# Fitting a minibinder to a PadR family regulator

The surface this binder covers, on a bacterial PadR family transcriptional regulator, is built mostly from helices and the loops beside them. Tyrosines, leucines and a methionine make a hydrophobic patch, with several arginines around its edge. Facing it is an 89-residue minibinder, which engages mainly through its second helix and neighbouring strands.

Target sequence: MTTGSSDPTRSSAAGSALDDHLPLSTSDFHVLLVLAARDLYGYALMQAVERESGGVVTPDLGALYRALARLERGGLVEEAASPEDAAPSPGRQRRYYGITGLGRRVLAAEASRLRSAVELATLRLAPGLTP

Starting binder sequence: EDFMEEKEFKNKKEMIDFLRENDLEKLPLDRIFFKSADGNERGYIILKKDDDGNFSSLTYIDSNGDEYVVEKDEAEFFIDLLEEFLEAQ

Predicted structure:
């Protein structure tokens, strides 16, 4: 028990800290999911969320603003550098957003939580197995 | 008249440029807005002050009358998003 620098309880505490961010709202989940693939500016992010959710999540300006503000305050999203191939415009630069390391871990934890829920729903809705 | 200090812009770009060129903390305005020449596009920004007279929050009201309340810490971030959404129109 006094054999090294590792502390199992600290590792477990990191996993518990992820649960403080769960559950994600549907909008927050889809924003993180899109940003896990690439950094995007706000309007492009809105378009990607709408497209990747099959039109089910269709954030307007206010919904996107609130999702990004919430995710930034939580440390799950941060401002990212513009891509090198973005054409610069005089007097204007788009703000890009990126998922953080914490954001990736929270997204993974939420995906795991949702998988368990889907498995349970499938079991309970199966004909002849669970009436 | 309730002492409101207002500024009108001919288009959304001029309003956005004004917001970026000025320190919101120091603006002596309560409301700024744009209205396109044909009247089909308009947008209103209400600048709210705290008890000390300092900028505390921003409310954007779009052409449909929908309101977006933004705390001062996030005003520049919101203005960046707003510009992108307006340009997509």
């Amino acid at each position: 028990m006094t054999t090294g620098s590792s502390d199992p309880t600290r590792s477990s505490a990191a996993g518990s800290a992820l649960d403080d961010h769960l559950p994600l709202s549907t909008s927050d989940f889809h924003v993180l999911l899109v940003l896990a693939a690439r950094d995007l500016y706000g309007y492009a992010l809105m378009q990607a969320v709408e497209r990747e959710s099959g039109g089910v999540v269709t954030p307007d300006l206010g919904a996107l603003y609130r999702a990004l503000a919430r995710l930034e305050r939580g440390g799950l999203v941060e401002e990212a550098a513009s891509p090198e191939d973005a054409a610069p415009s005089p007097g204007r630069q788009r703000r890009y957003y990126g998922i953080t390391g914490l954001g990736r871990r929270v997204l993974a934890a939420e995906a795991s939580r949702l998988r368990s829920a889907v498995e349970l729903a499938t079991l309970r809705l199966a004909p002849g197995l669970t009436p | 008249e309730d002492f409101m200090e207002e500024k009108e812009f001919k288009n959304k770009k001029e309003m956005i440029d004004f917001l970026r060129e000025n320190d919101l903390e120091k603006l002596p305005l309560d409301r700024i807005f744009f209205k396109s020449a044909d009247g089909n596009e308009r947008g209103y920004i209400i600048l709210k002050k705290d008890d000390d007279g300092n900028f505390s929050s921003l409310t954007y009201i779009d052409s449909n009358g929908d309101e977006y309340v933004v705390e001062k810490d996030e005003a520049e971030f919101f203005i960046d998003l707003l510009e992108e959404f307006l340009e997509a129109q």

All structures and binding outcomes here come from prediction, with nothing measured. Each candidate is made from, and compared with, the best design so far, called the template.

## Valine 70 to tyrosine

With valine 70 changed to tyrosine, the binder is predicted to bind far more weakly than the template. Val70, on the fifth strand, rests against the target's Tyr65. The candidate cannot be placed reliably on the target, so its contacts are unknown, but a large ring may simply not fit here.

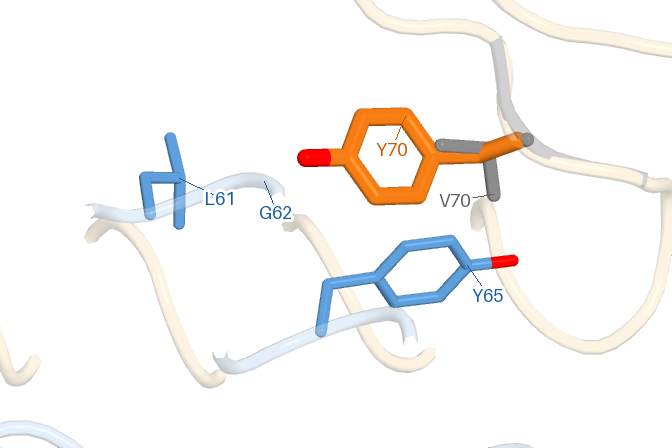
Valine 70 to tyrosine, overlaid on the template's pose near Leu61, Gly62 and Tyr65, with the old side chain gray, the new one orange and target residues blue. Dashes in these pictures mark polar contacts in a single prediction; the text goes by what most predictions agree on, which may be fewer bonds.

## Phenylalanine 78 to leucine

Changing phenylalanine 78 to leucine produces much weaker predicted binding. From the second helix, Phe78 lies against the target's Leu61 and Tyr65. Again no dependable pose emerges. Leucine is still hydrophobic, which suggests that the ring's size and shape matter.

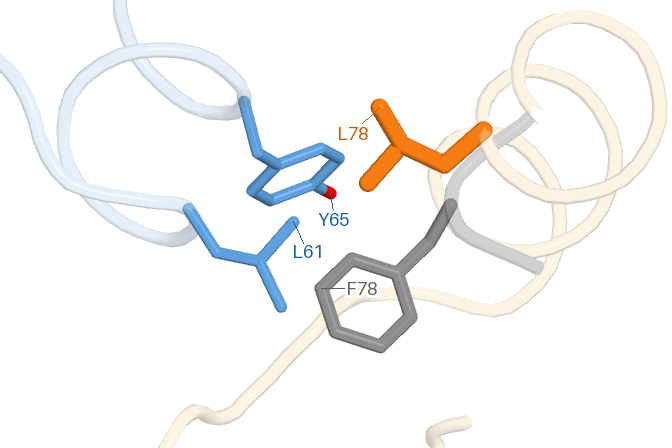
Phenylalanine 78 to leucine, overlaid on the template's pose beside the target's Leu61 and Tyr65.

## Valine 69 to phenylalanine

Where valine 69 becomes phenylalanine, predicted affinity is essentially preserved. Both side chains only graze the target's Tyr65. Neighbours on a strand point in opposite directions, which probably explains why this position accepts a ring when position 70 does not. The template stays.

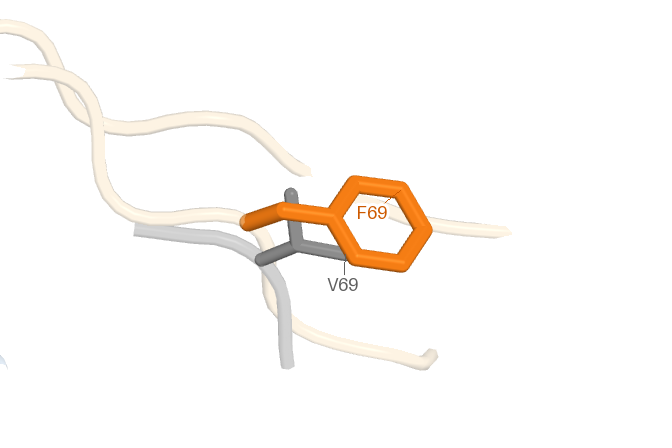
Valine 69 to phenylalanine, with no target residue close enough to draw.

## Phenylalanine 78 to valine and glutamate 84 to arginine

Together, phenylalanine 78 to valine and glutamate 84 to arginine sharply reduce predicted affinity. The candidate has no trustworthy pose. Valine removes the ring that meets the target's Leu61 and Tyr65. Arginine replaces a second-helix glutamate that touches the target's Tyr41 and hydrogen-bonds to the backbone of Gly42 and Tyr43. Either substitution could be responsible.

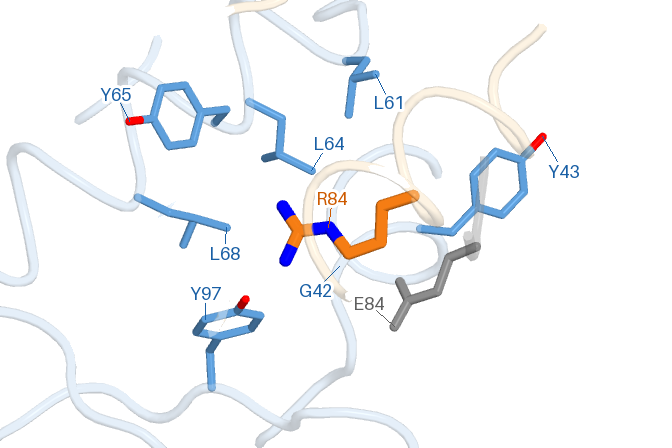
Glutamate 84 to arginine, overlaid on the template's pose near target residues including Gly42, Tyr43 and Tyr65.

## Leucine 81 to glutamate

Leucine 81 to glutamate, set against the template, loses by a wide margin in predicted binding. Leu81 sits mid-helix against the target's Gly42, Tyr65 and Leu68. The model finds no convincing placement for the candidate, plausibly because burying a charge among those residues is costly.

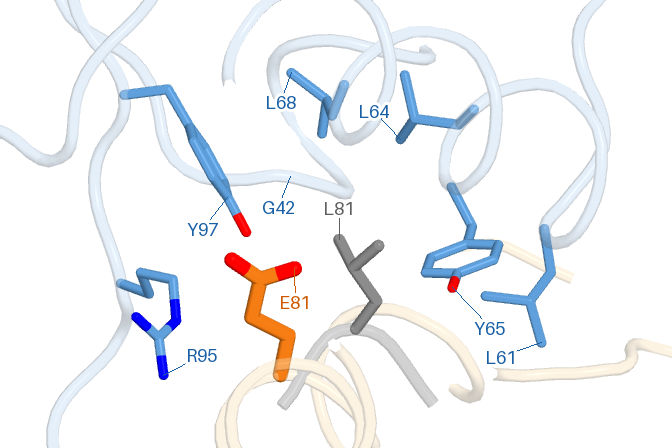
Leucine 81 to glutamate, overlaid on the template's pose near the target's Gly42, Tyr65 and Leu68.

## Tyrosine 68 to glutamate

The tyrosine 68 to glutamate mutant shows enhanced predicted binding. On the fifth strand, the tyrosine contacts the target's Leu61 and Gly62. Glutamate keeps Gly62, gives up Leu61, and reaches Tyr65 and Arg66, forming a salt bridge with the arginine. That charge pairing likely explains the gain, and this candidate becomes the template.

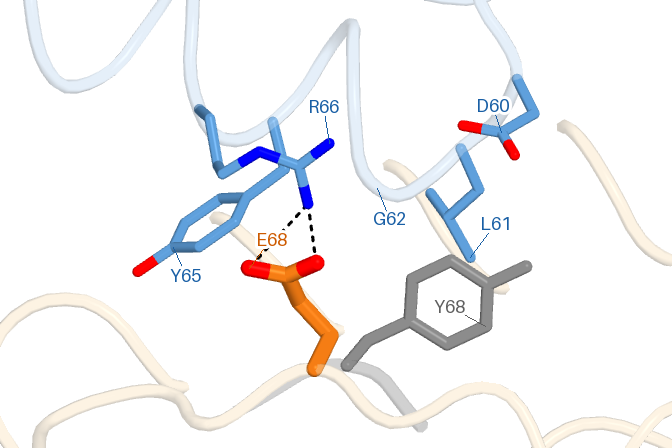
Tyrosine 68 to glutamate beside the target's Gly62, Tyr65 and Arg66.

## Phenylalanine 77 to methionine

With phenylalanine 77 changed to methionine, the binder is predicted to bind more strongly. The ring, on the second helix, meets the target's Tyr65, Leu68, Ala69, Arg95 and Tyr97. Methionine retains all but Leu68, and the binder's Glu76 gains a salt bridge to Arg95. A flexible side chain may let the helix settle more comfortably. Met77 joins Glu68 in the template.

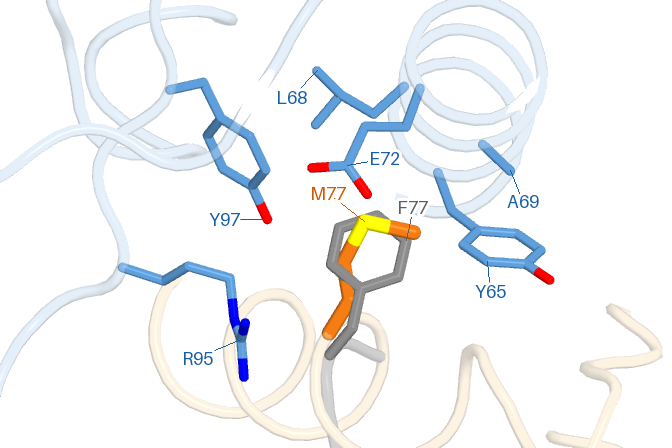
Phenylalanine 77 to methionine among the target's Tyr65, Ala69, Arg95 and Tyr97.

## Glutamate 84 to phenylalanine

Turning glutamate 84 into phenylalanine gives far weaker modelled binding. The hydrogen bonds to the backbone of the target's Gly42 and Tyr43 disappear. The new ring leans on Tyr43 and Met46, while the binder's Phe85 loses both. Hydrophobic contact apparently cannot replace this polar anchor.

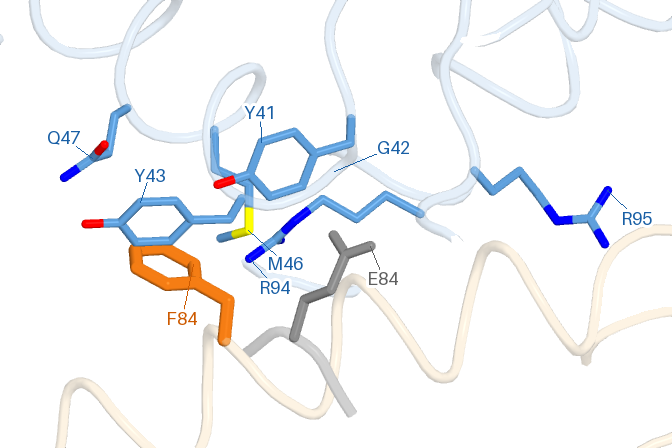
Glutamate 84 to phenylalanine near the target's Gly42, Tyr43 and Met46.

## Glutamate 68 to alanine and methionine 77 to phenylalanine

When glutamate 68 becomes alanine and methionine 77 reverts to phenylalanine, predicted affinity drops steeply. Ala68 still touches the target's Gly62 and Arg66, but loses Tyr65 and the salt bridge. Phe77 misses Ala69, and the bridge from the binder's Glu76 to Arg95 goes too. This fits the earlier results at both positions, though it does not apportion the loss.

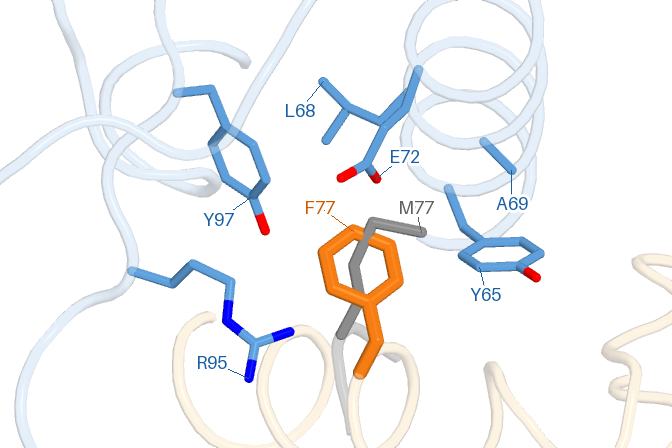
Methionine 77 to phenylalanine near the target's Tyr65, Ala69, Arg95 and Tyr97.

## Lysine 13 to arginine

Lysine 13 to arginine comes out as neutral for predicted affinity. Neither residue, on the binder's first helix, holds a lasting contact with the target. Contacts shift around the binder's Tyr60 and Met77 to no net effect, and the template is unchanged.

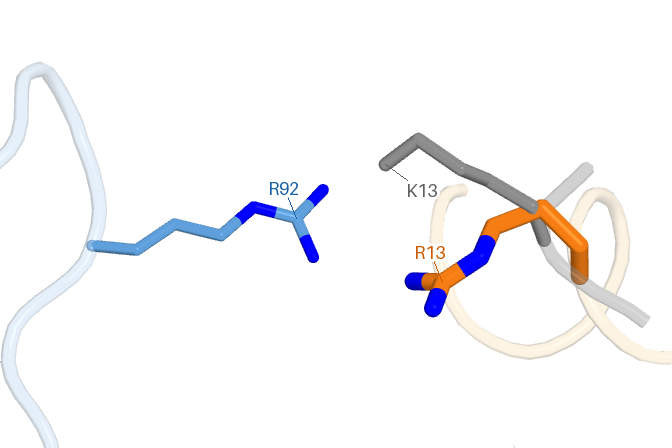
Lysine 13 to arginine, shown with the target's Arg92.

## Lysine 13 to arginine and glutamate 74 to asparagine

Pairing lysine 13 to arginine with glutamate 74 to asparagine yields a near tie with the template in predicted binding. Arg13 now approaches the like-charged Arg92 of the target. Asn74, on the second helix, keeps the glutamate's hydrogen bond and contact with Tyr65 but drops its salt bridge to Arg73. That bridge seems dispensable. Neither substitution is kept.

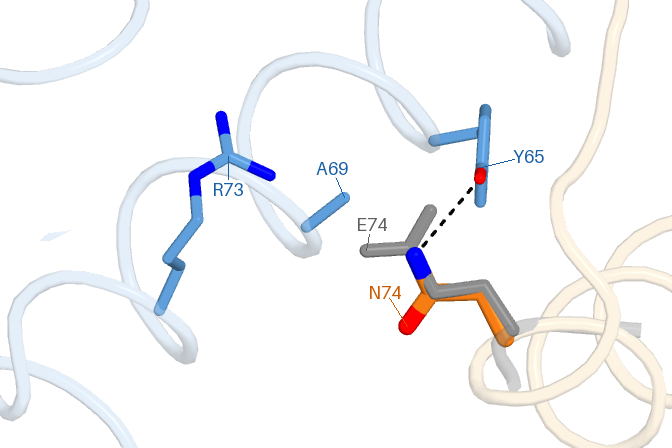
Glutamate 74 to asparagine beside the target's Tyr65, Ala69 and Arg73.

## Isoleucine 32 to valine and glutamate 76 to aspartate

The mutant combining isoleucine 32 to valine and glutamate 76 to aspartate has about the same predicted binding. Position 32, on the second strand, has no persistent target contact either way. The shorter Asp76 only brushes the target's Arg95, so the glutamate's salt bridge also looks optional. The template stands.

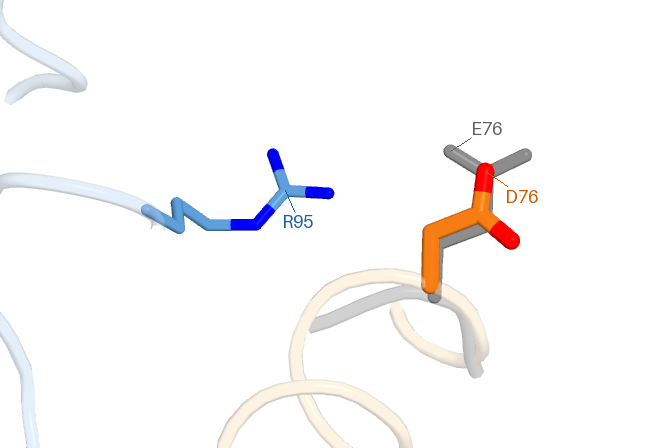
Glutamate 76 to aspartate near the target's Arg95.

## Phenylalanine 85 to glutamate

With phenylalanine 85 changed to glutamate, the binder is expected to bind about as strongly as the template. Late in the second helix, Phe85 touches the target's Tyr43, Met46, Asp60, Leu61 and Leu64. Glutamate keeps only Tyr43 and Leu61. The contacts do not explain why so much can be lost so cheaply. Phe85 stays.

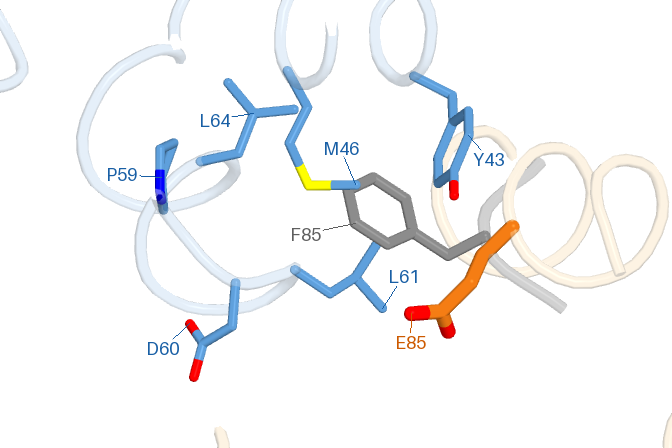
Phenylalanine 85 to glutamate near the target's Tyr43, Met46, Leu61 and Leu64.

## Phenylalanine 85 to tyrosine

Swapping phenylalanine 85 for tyrosine produces weaker predicted binding. Tyrosine holds the target's Tyr43 and Met46 but loses Asp60, Leu61 and Leu64. Since glutamate is tolerated, polarity alone is an unlikely cause. Perhaps the longer, rigid side chain cannot stay against Leu61, which both other residues touch.

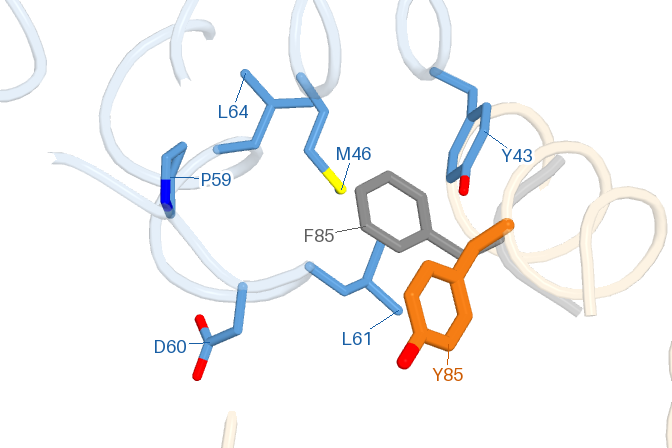
Phenylalanine 85 to tyrosine near the target's Tyr43, Met46 and Leu61.

## Glutamate 76 to aspartate and leucine 86 to aspartate

Where glutamate 76 and leucine 86 both become aspartate, predicted affinity climbs. Asp76 again trades the salt bridge to the target's Arg95 for a glancing contact, and the binder's Met77 shifts from Arg95 to Glu72. Position 86, late in the second helix, has no stable target contact before or after.

The contacts offer no clear explanation. Extra negative charge may suit this arginine-rich surface, but Asp86 is never tested alone. Both substitutions enter the template.

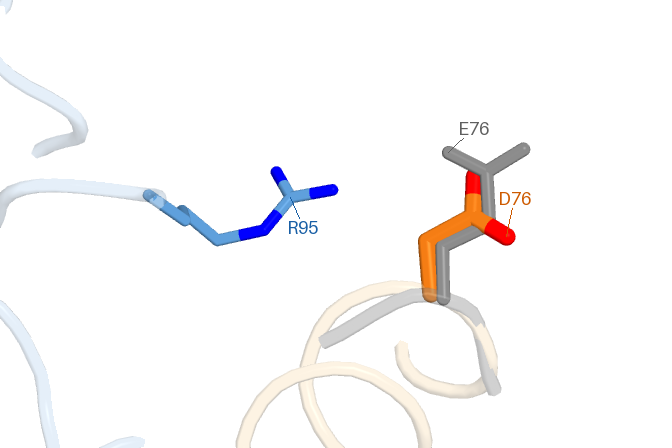
Glutamate 76 to aspartate, shown with the target's Arg95.

## Leucine 81 to asparagine

Leucine 81 to asparagine is strongly affinity-reducing in the prediction. Asparagine touches the target's Leu64 and Tyr65 but gives up leucine's contacts with Gly42 and Leu68. With both charged and neutral polar replacements faring badly, this spot appears to need a hydrophobic side chain.

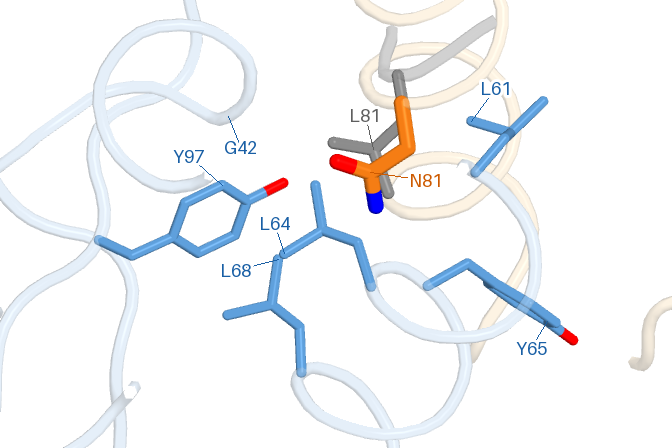
Leucine 81 to asparagine among the target's Gly42, Leu64, Tyr65 and Leu68.

## Aspartate 80 to glutamate

Aspartate 80 to glutamate finishes roughly level with the template in predicted binding. From the second helix, either acid lies against the target's Arg95 and forms a salt bridge with it. The flexible arginine presumably accommodates both lengths. Asp80 remains.

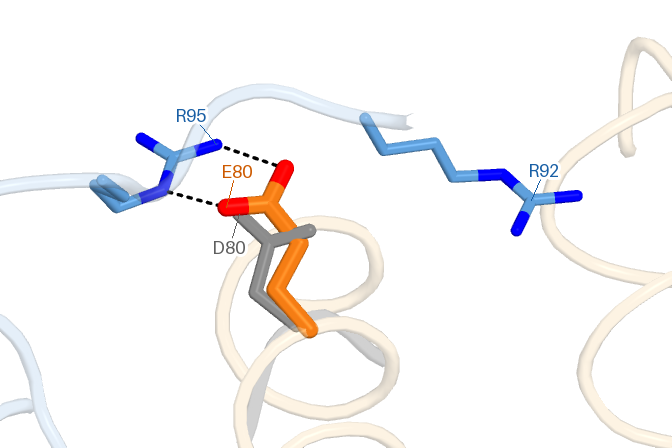
Aspartate 80 to glutamate near the target's Arg92 and Arg95.

## Glutamate 74 to leucine

In the glutamate 74 to leucine mutant, predicted binding is largely preserved. Leucine gives up the hydrogen bond to the target's Tyr65 and the salt bridge to Arg73, but touches Tyr65 and Ala69. Contact with Tyr65, shared by every residue tried here, may be enough. The template keeps Glu74.

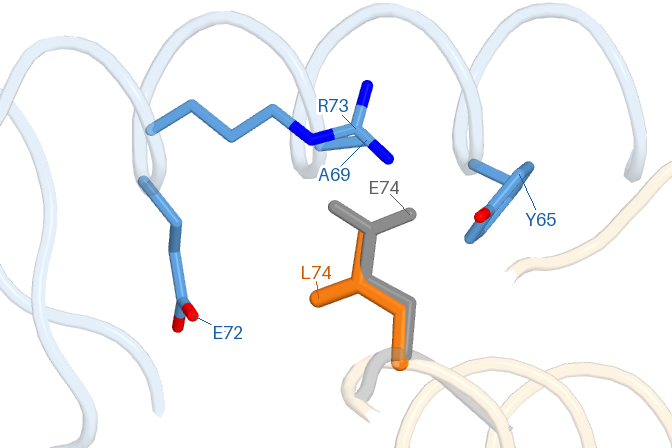
Glutamate 74 to leucine beside the target's Tyr65, Ala69 and Arg73.

## Alanine 88 to tryptophan

With alanine 88 changed to tryptophan, the binder is predicted to bind more weakly. Both residues, at the end of the second helix, rest on the target's Tyr43. The large ring finds no new partner and may crowd this spot, though the contacts do not show why it costs.

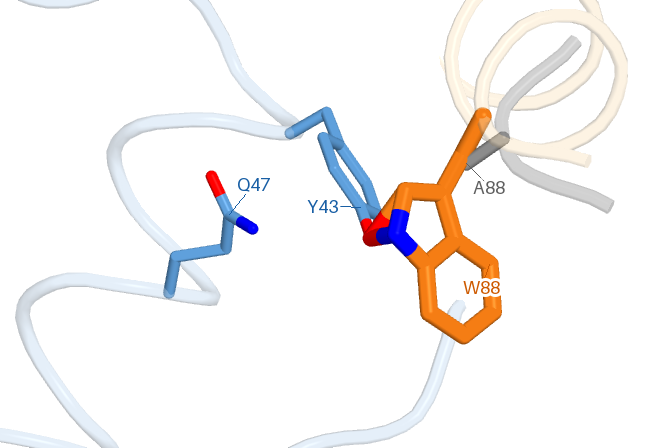
Alanine 88 to tryptophan near the target's Tyr43 and Gln47.

## What this target wants from a binder

The best design carries tyrosine 68 to glutamate, phenylalanine 77 to methionine, glutamate 76 to aspartate and leucine 86 to aspartate. It has a confidently modelled interface and is predicted to bind far better than the starting design.

Final binder sequence: EDFMEEKEFKNKKEMIDFLRENDLEKLPLDRIFFKSADGNERGYIILKKDDDGNFSSLTYIDSNGDEEVVEKDEADMFIDLLEEFDEAQ

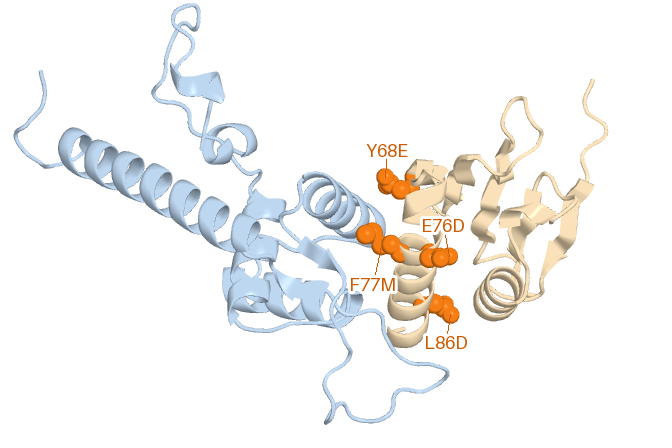
The final complex, with the target pale blue, the binder pale orange and side chains that differ from the start as orange spheres.

The predictions favor a closely fitted hydrophobic core around the target's Leu61, Tyr65 and Leu68. On the binder, that means compact Val70, flexible Met77, aromatic Phe78 and nonpolar Leu81.

Around that core they favor acids: binder Glu84 to accept hydrogen bonds from the backbone of Gly42 and Tyr43, and binder Glu68 to pair with Arg66. Either acid serves at position 80, opposite Arg95. The aspartates at 76 and 86 help as a pair, for uncertain reasons, while positions 13, 32, 69 and 74 tolerate the changes tried.

The predictions argue against polar residues at binder position 81, a smaller side chain at 78, replacing Glu84, and larger rings at 70, 85 or 88.